The target was the TnpV protein: MKIKYHKVGDYYYPNLEINKDKVHLSKYGRMKLIFMKEYQKGLYFKLLSTNELNNYLQTIDVEASELYDQLLVDFKKKRNITGNMKEKNQMLWIQEMNNVEICIDELIKNEVIYA

The starting binder was a nanobody (VHH), numbered sequentially along its chain: DVQLVESGGGLVQAGGSLRLSCAASGFTIFYSAVYWGRQAPGKGREWVSGIRGVGARIAYASSVKGRFTISRDNAKNTLYLQMNNLKPEDTALYYCVKGRGLNGYFWGEVNPDDYWGQGTQVTVSS

Predicted complex (target, then binder):
Amino acid sequence: MKIKYHKVGDYYYPNLEINKDKVHLSKYGRMKLIFMKEYQKGLYFKLLSTNELNNYLQTIDVEASELYDQLLVDFKKKRNITGNMKEKNQMLWIQEMNNVEICIDELIKNEVIYA
Amino acid sequence: DVQLVESGGGLVQAGGSLRLSCAASGFTIFYSAVYWGRQAPGKGREWVSGIRGVGARIAYASSVKGRFTISRDNAKNTLYLQMNNLKPEDTALYYCVKGRGLNGYFWGEVNPDDYWGQGTQVTVSS
Repeated sequence: MKIKYHKVGDYYYPNLEINKDKVHLSKYGRMKLIFMKEYQKGLYFKLLSTNELNNYLQTIDVEASELYDQLLVDFKKKRNITGNMKEKNQMLWIQEMNNVEICIDELIKNEVIYA
Repeated sequence: DVQLVESGGGLVQAGGSLRLSCAASGFTIFYSAVYWGRQAPGKGREWVSGIRGVGARIAYASSVKGRFTISRDNAKNTLYLQMNNLKPEDTALYYCVKGRGLNGYFWGEVNPDDYWGQGTQVTVSS
């Protein structure tokens, strides 16, 4: 395998093929990072010093996103929120969707962020 | 409140099978991380197997892989452990456990601060 190098100061370092999208976090990944820095400092610095923080946060983000998508389906079904409702009474639809978002947000915070 | 009630333990001969159940309330298993732990006499608690989240990610301790199968029934909010080819060293008090969070990055280790059930005894005779 041939490795390309880049310069930092007076030294050359190997370029690793890095998936830069690994640090692209959704809302919940960013919320977890903020929570860790404030309330889980030991874990934060351990993962940072072992170069595992990005993988950890990506795992959080993936599992939060999967949960969000499923909760949205389940809450819309449970509350009978439909496209017909949106067409016939847009204000009610907006109100119901906002309520669903609040419920989803709380559950994800409890199961993923504040854990 | 989180409650976990295990059942299905008992006495079985080596080579036999047993199916454990865990009825959960106060949370939804489908959205959560849940696992089985066990404690043999005079030993610490050991992580056995877990299933987590809507993606149904599953892992097993090496000592039980191939013999035990974890599953859940989301409609009944119930966790299961099918135990086959049981050995005397499987003798233990088996616990149903709800993890504090979904993240299985640290699976393979029990956490005393998780939500633990009362346990169900499994005894495997020679």

All structures and binding outcomes described here were computed, and none was measured.

The first step put tyrosine in place of Ser32, a CDR1 residue that only grazed target Glu111. The mutation seemed to diminish predicted affinity sharply, and the starting design remained the reference. No reliable binding pose was found, possibly because an aromatic ring needed more room than this site offered.

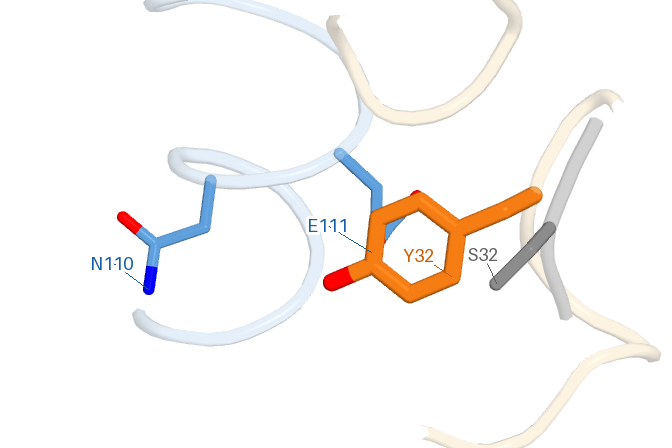
Tyrosine (orange) in place of binder Ser32 (gray), overlaid on the reference pose, with target Asn110 and Glu111 (blue). In every panel, a dashed line is a polar contact in that particular model; the text counts only contacts that most of the models share.

The second step combined isoleucine in place of Val54 (CDR2) with glycine in place of Tyr105 (CDR3). Val54 had rested against target Glu66 and Gln70, while Tyr105 had hydrogen-bonded to target Glu52 and lain against it and Tyr56. Once both mutations were in the sequence, predicted affinity was much lower. The variant could not be placed with confidence. Crowding at position 54 or loss of the ring at 105 could have been responsible.

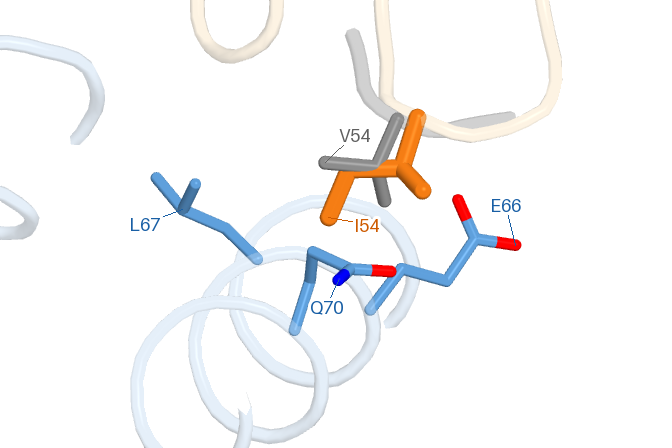
Isoleucine in place of binder Val54, overlaid on the reference pose, with target Glu66, Leu67 and Gln70.

The third step made two changes to CDR3: arginine in place of Lys98, which had formed a salt bridge with target Glu111, and tryptophan in place of Tyr105, the partner of target Glu52 and Tyr56. The outcome for predicted binding was a steep decline. No dependable pose emerged. Charge and aromatic character were preserved, so side-chain size or shape may have mattered at one or both sites.

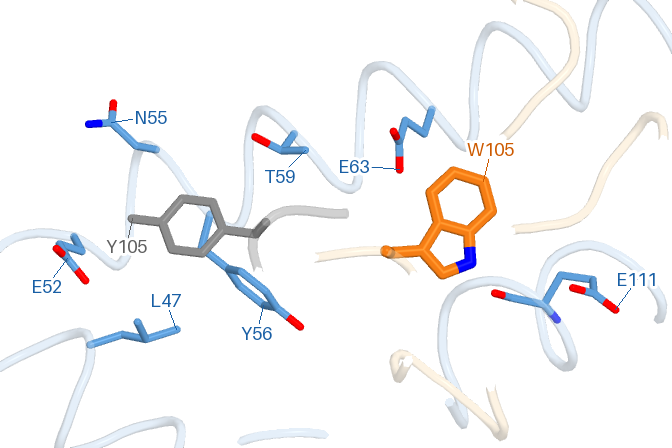
Tryptophan in place of binder Tyr105, overlaid on the reference pose, with target residues including Glu52 and Tyr56.

The fourth step placed tyrosine in place of Leu102 and phenylalanine in place of Trp107, both in CDR3. Leu102 had made a main-chain hydrogen bond with target Glu111 and touched Val112, whereas Trp107 had no persistent target contact. Against the reference, the predicted binding outcome was a gain, and both mutations were carried forward. Tyr102 now lay against target Glu63, Phe107 also lacked a steady partner, and binder Tyr105 lost its hydrogen bond to target Glu52. The loop may have settled more favorably, but neither mutation could be credited alone.

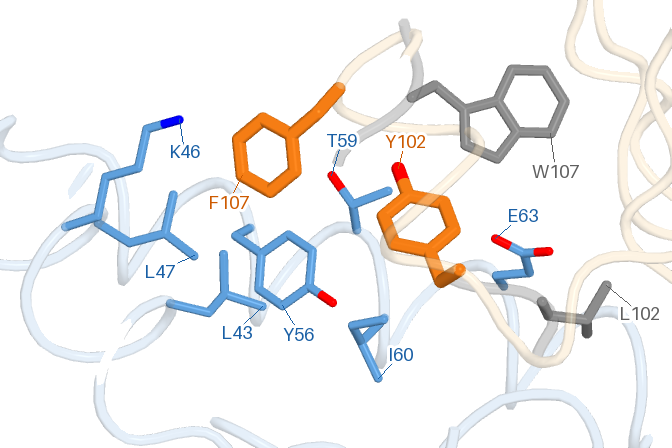
Tyrosine in place of binder Leu102 and phenylalanine in place of Trp107, with the earlier binder overlaid on the new pose and target residues including Lys46, Tyr56 and Glu63.

The fifth step concerned Arg57 in CDR2, which had formed a salt bridge with target Glu66. Asparagine in place of Arg57 gave a much worse predicted binder. Asn57 held no lasting contact, the binder shifted, and its Arg100 came to rest on target Ala115. A short, neutral amide presumably could not replace a long, positive side chain at this acidic surface.

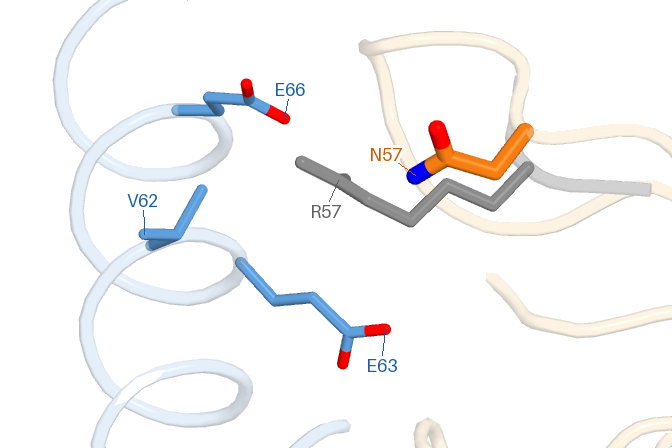
Asparagine in place of binder Arg57, with target Val62, Glu63 and Glu66.

The sixth step put histidine in place of Arg57, again altering the partner of target Glu66. This seemed to diminish predicted affinity, though less severely than asparagine had. His57 only brushed Glu66. Histidine is shorter than arginine and mostly uncharged at neutral pH, so both results suggested a need for reach and positive charge.

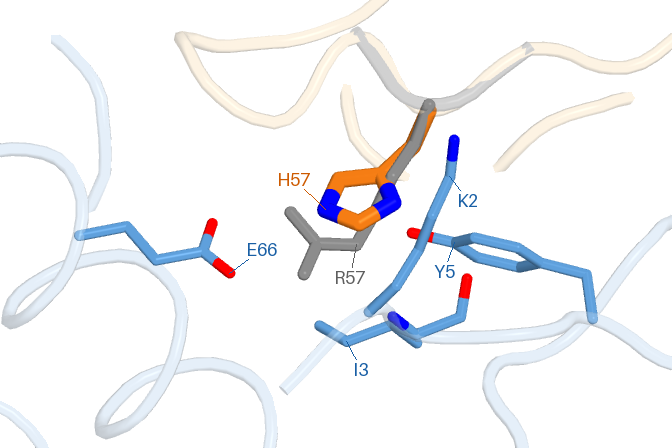
Histidine in place of binder Arg57, with the earlier binder overlaid on the new pose and target Lys2, Ile3, Tyr5 and Glu66.

The seventh step introduced leucine in place of Asn103, a CDR3 residue that had hydrogen-bonded to target Tyr56. With leucine in the sequence, modelled affinity was far lower. Leu103 lay against target Glu63 instead. Its side chain cannot form hydrogen bonds, and exchanging a polar pairing for hydrocarbon beside an acidic residue was probably costly.

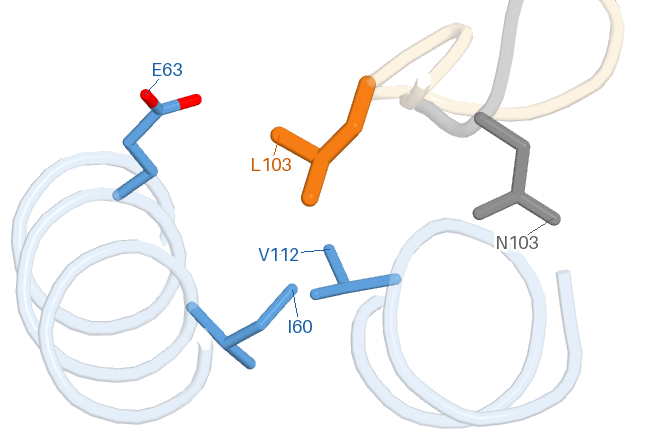
Leucine in place of binder Asn103, with the earlier binder overlaid on the new pose and target Ile60, Glu63 and Val112.

The eighth step made a change to CDR2: tyrosine in place of Gly55, which had been in marginal contact with target Glu66. The outcome for computed binding was a decline. Tyr55 made fuller contact with Glu66, so the contacts did not explain the result. The loop may have relied on the backbone freedom of glycine.

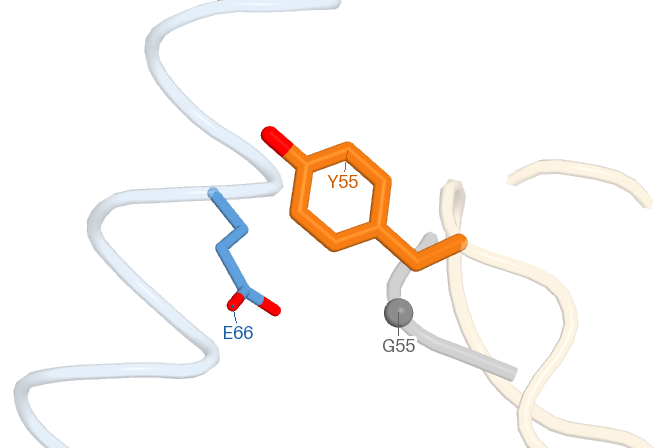
Tyrosine in place of binder Gly55, with target Glu66.

The ninth step put aspartate in place of Gly55, at the same site beside target Glu66. Relative to the reference, the predicted binding outcome was a large loss. No credible pose was obtained. Repulsion between the two carboxylates may have added to the cost of giving up glycine.

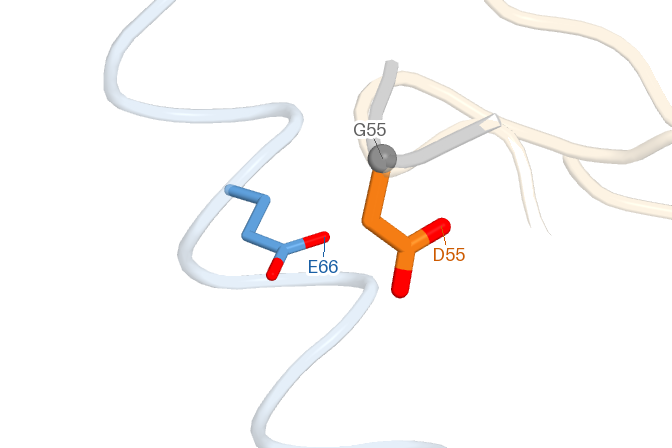
Aspartate in place of binder Gly55, overlaid on the reference pose, with target Glu66.

The tenth step paired glutamine in place of Phe30 (CDR1) with leucine in place of Phe107 (CDR3). Phe30 had leaned on target Gln70, and Phe107 had no regular partner. The pair gave essentially no change in predicted binding and was not retained. Gln30 only skimmed target Gln70, and binder Leu107 lightly touched target Tyr13. Either both mutations were nearly neutral or their effects offset each other.

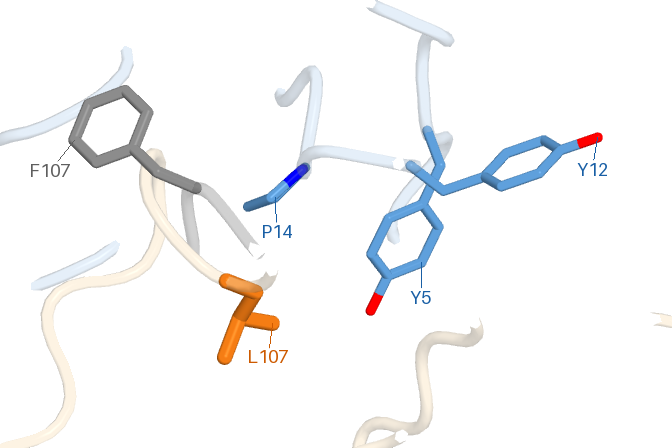
Leucine in place of binder Phe107, with the earlier binder overlaid on the new pose and target Tyr5, Tyr12 and Pro14.

The eleventh step introduced leucine in place of both Tyr102 and Asn103 in CDR3. The former had contacted target Glu63, and the latter had hydrogen-bonded to target Tyr56. The mutations seemed to diminish predicted affinity greatly. In a shifted pose, Leu102 recovered its main-chain bond with target Glu111 and its contact with Val112, while Leu103 sat against target Thr59, Ile60 and Glu63. Binder Tyr31 lost contact with target Leu107. Leucine at 103 had already been damaging alone, so it may have accounted for the loss.

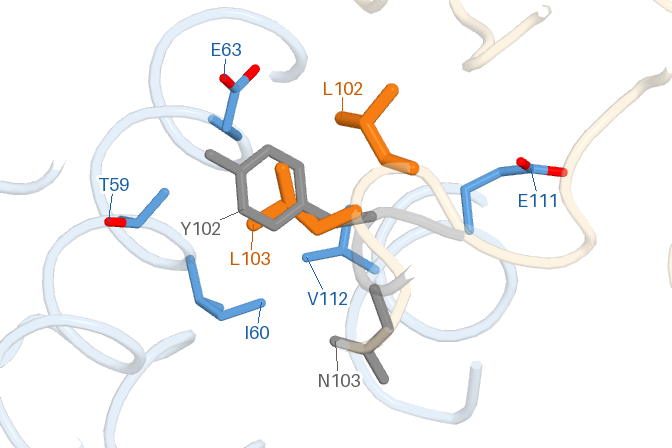
Leucine in place of binder Tyr102 and Asn103, with the earlier binder overlaid on the new pose and target Thr59, Ile60, Glu63, Glu111 and Val112.

The twelfth step had as its sole mutation leucine in place of Phe107, the CDR3 residue without a steady target contact. Once it was in the sequence, predicted affinity was higher, and the variant became the reference. Binder Leu107 settled against target Lys46 as the pose shifted. Binder Arg100 also met target Ala115, and Tyr102 gained a main-chain hydrogen bond with target Val112. The smaller aliphatic side chain may have fitted the hydrocarbon stem of the lysine and let CDR3 seat more closely. The result also suggested that replacing Phe30 had cancelled this benefit in the tenth step.

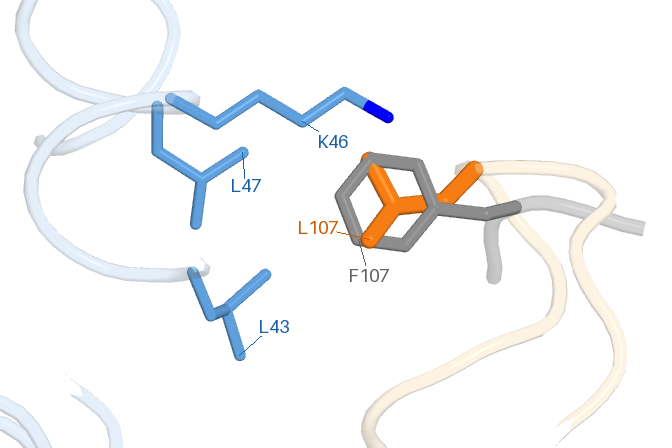
Leucine in place of binder Phe107, with target Leu43, Lys46 and Leu47.

The thirteenth step made two changes to the binder: serine in place of Arg52 (CDR2) and leucine in place of Tyr102. Arg52 had formed a salt bridge with target Glu63. Tyr102 had contacted target Glu63, Glu111 and Val112, with backbone hydrogen bonds to Tyr56 and Val112. The outcome for predicted binding was a severe decline. Ser52 hydrogen-bonded to target Glu63, and Leu102 touched target Ile60 and Glu63. The binder moved, bringing its Trp47 against target Tyr11 and giving its Phe106 a backbone hydrogen bond to target Tyr13, while its Asn103 lost a hydrogen bond to target Lys32 and contact with Leu43. Loss of the charge pair, the ring or both probably outweighed the new contacts.

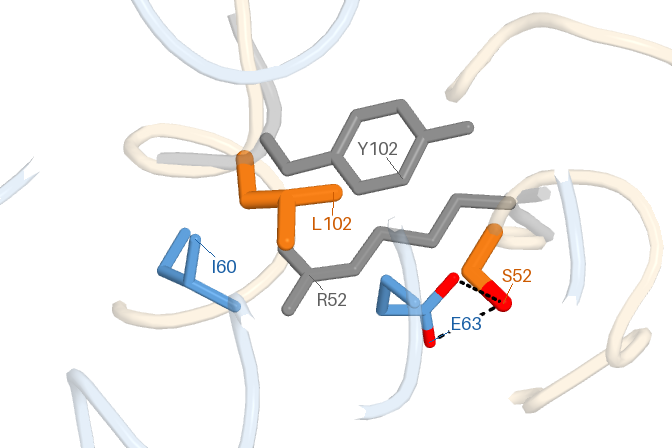
Serine in place of binder Arg52 and leucine in place of Tyr102, with the earlier binder overlaid on the new pose and target Ile60 and Glu63.

The fourteenth step concerned Gly101 in CDR3, which had made only glancing contact with target Glu111, Val112 and Tyr114. Leucine in place of Gly101 gave a far worse predicted binder. Leu101 formed a main-chain hydrogen bond with target Glu111 and rested on Val112, but the pose changed. Binder Ser32 lost a hydrogen bond to Glu111, and Tyr102 lost its contact with Glu111 and its main-chain bond with Val112. The added bulk apparently displaced other binder residues from this patch.

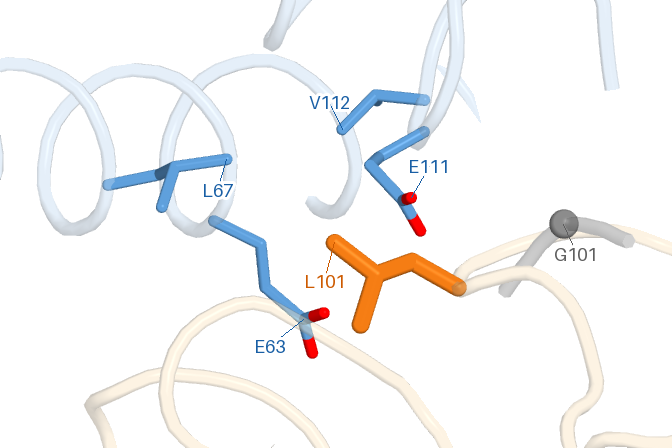
Leucine in place of binder Gly101, with the earlier binder overlaid on the new pose and target Glu63, Leu67, Glu111 and Val112.

The fifteenth step combined asparagine in place of Val54 with arginine in place of Lys98. Binder Val54 had nestled against target Glu66, Leu67 and Gln70, and Lys98 had formed its salt bridge with target Glu111. Compared with the reference, the predicted binding outcome was a heavy loss. The complex could not be modelled reliably. A polar amide may have suited target Leu67 poorly, or arginine, also present in the third step, may not have fitted at position 98.

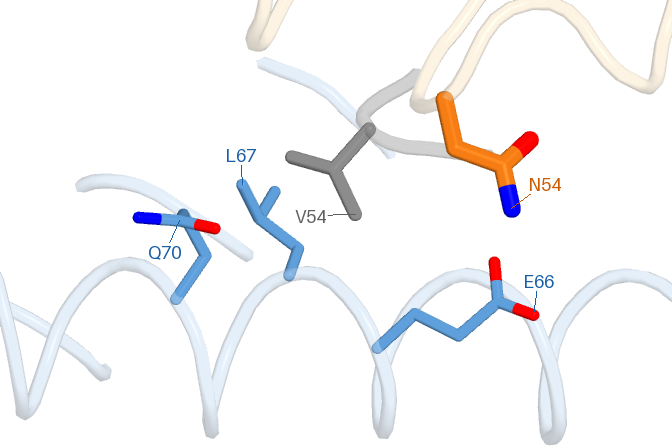
Asparagine in place of binder Val54, overlaid on the reference pose, with target Glu66, Leu67 and Gln70.

The best design came from the twelfth step and was predicted to bind far better than the starting nanobody. It carried tyrosine in place of Leu102 and leucine in place of Trp107, the latter reached by way of phenylalanine.

Its sequence was: DVQLVESGGGLVQAGGSLRLSCAASGFTIFYSAVYWGRQAPGKGREWVSGIRGVGARIAYASSVKGRFTISRDNAKNTLYLQMNNLKPEDTALYYCVKGRGYNGYFLGEVNPDDYWGQGTQVTVSS

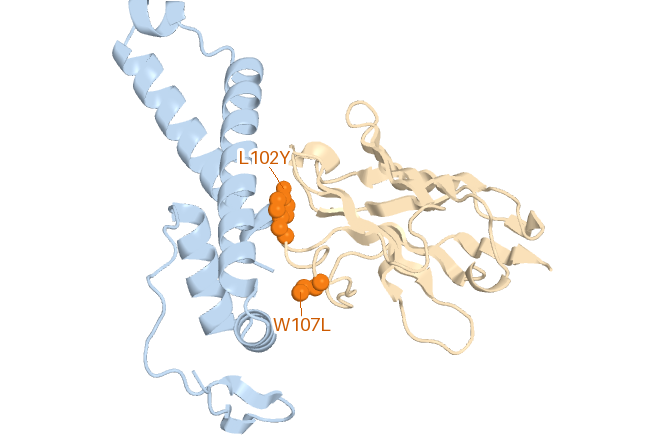
The whole final complex, with the target in pale blue, the binder in pale orange and the changed binder side chains, Tyr102 and Leu107, as orange spheres.

Overall, the predictions favored a binder that met the acidic residues of the TnpV helices with positive charge: Arg52 at target Glu63, Arg57 at Glu63 and Glu66, and Lys98 at Glu111. Of these, only Arg57 was tested alone. Aromatic and nonpolar side chains covered the adjoining surface. Binder Phe30 and Val54 lay along target Gln70, with Val54 also reaching Glu66 and Leu67, and binder Tyr31 contacted target Leu67, Leu71 and Leu107 while hydrogen-bonding to Asp74.

In CDR3, the predictions favored a polar residue at 103, where asparagine hydrogen-bonded to target Lys32 and Tyr56, and leucine over phenylalanine at 107, against target Lys46, which also paired with binder Glu109. Binder Tyr102 spanned target Tyr56, Glu63, Glu111 and Val112, although its own contribution was never isolated.

The predictions disfavored larger side chains at binder Ser32, Gly55 and Gly101, an acidic residue beside target Glu66, shorter neutral residues at binder position 57, and leucine at 103. Replacements of binder Arg52, Val54, Lys98 and Tyr105 also fared poorly, even when conservative, but that evidence came only from paired mutations.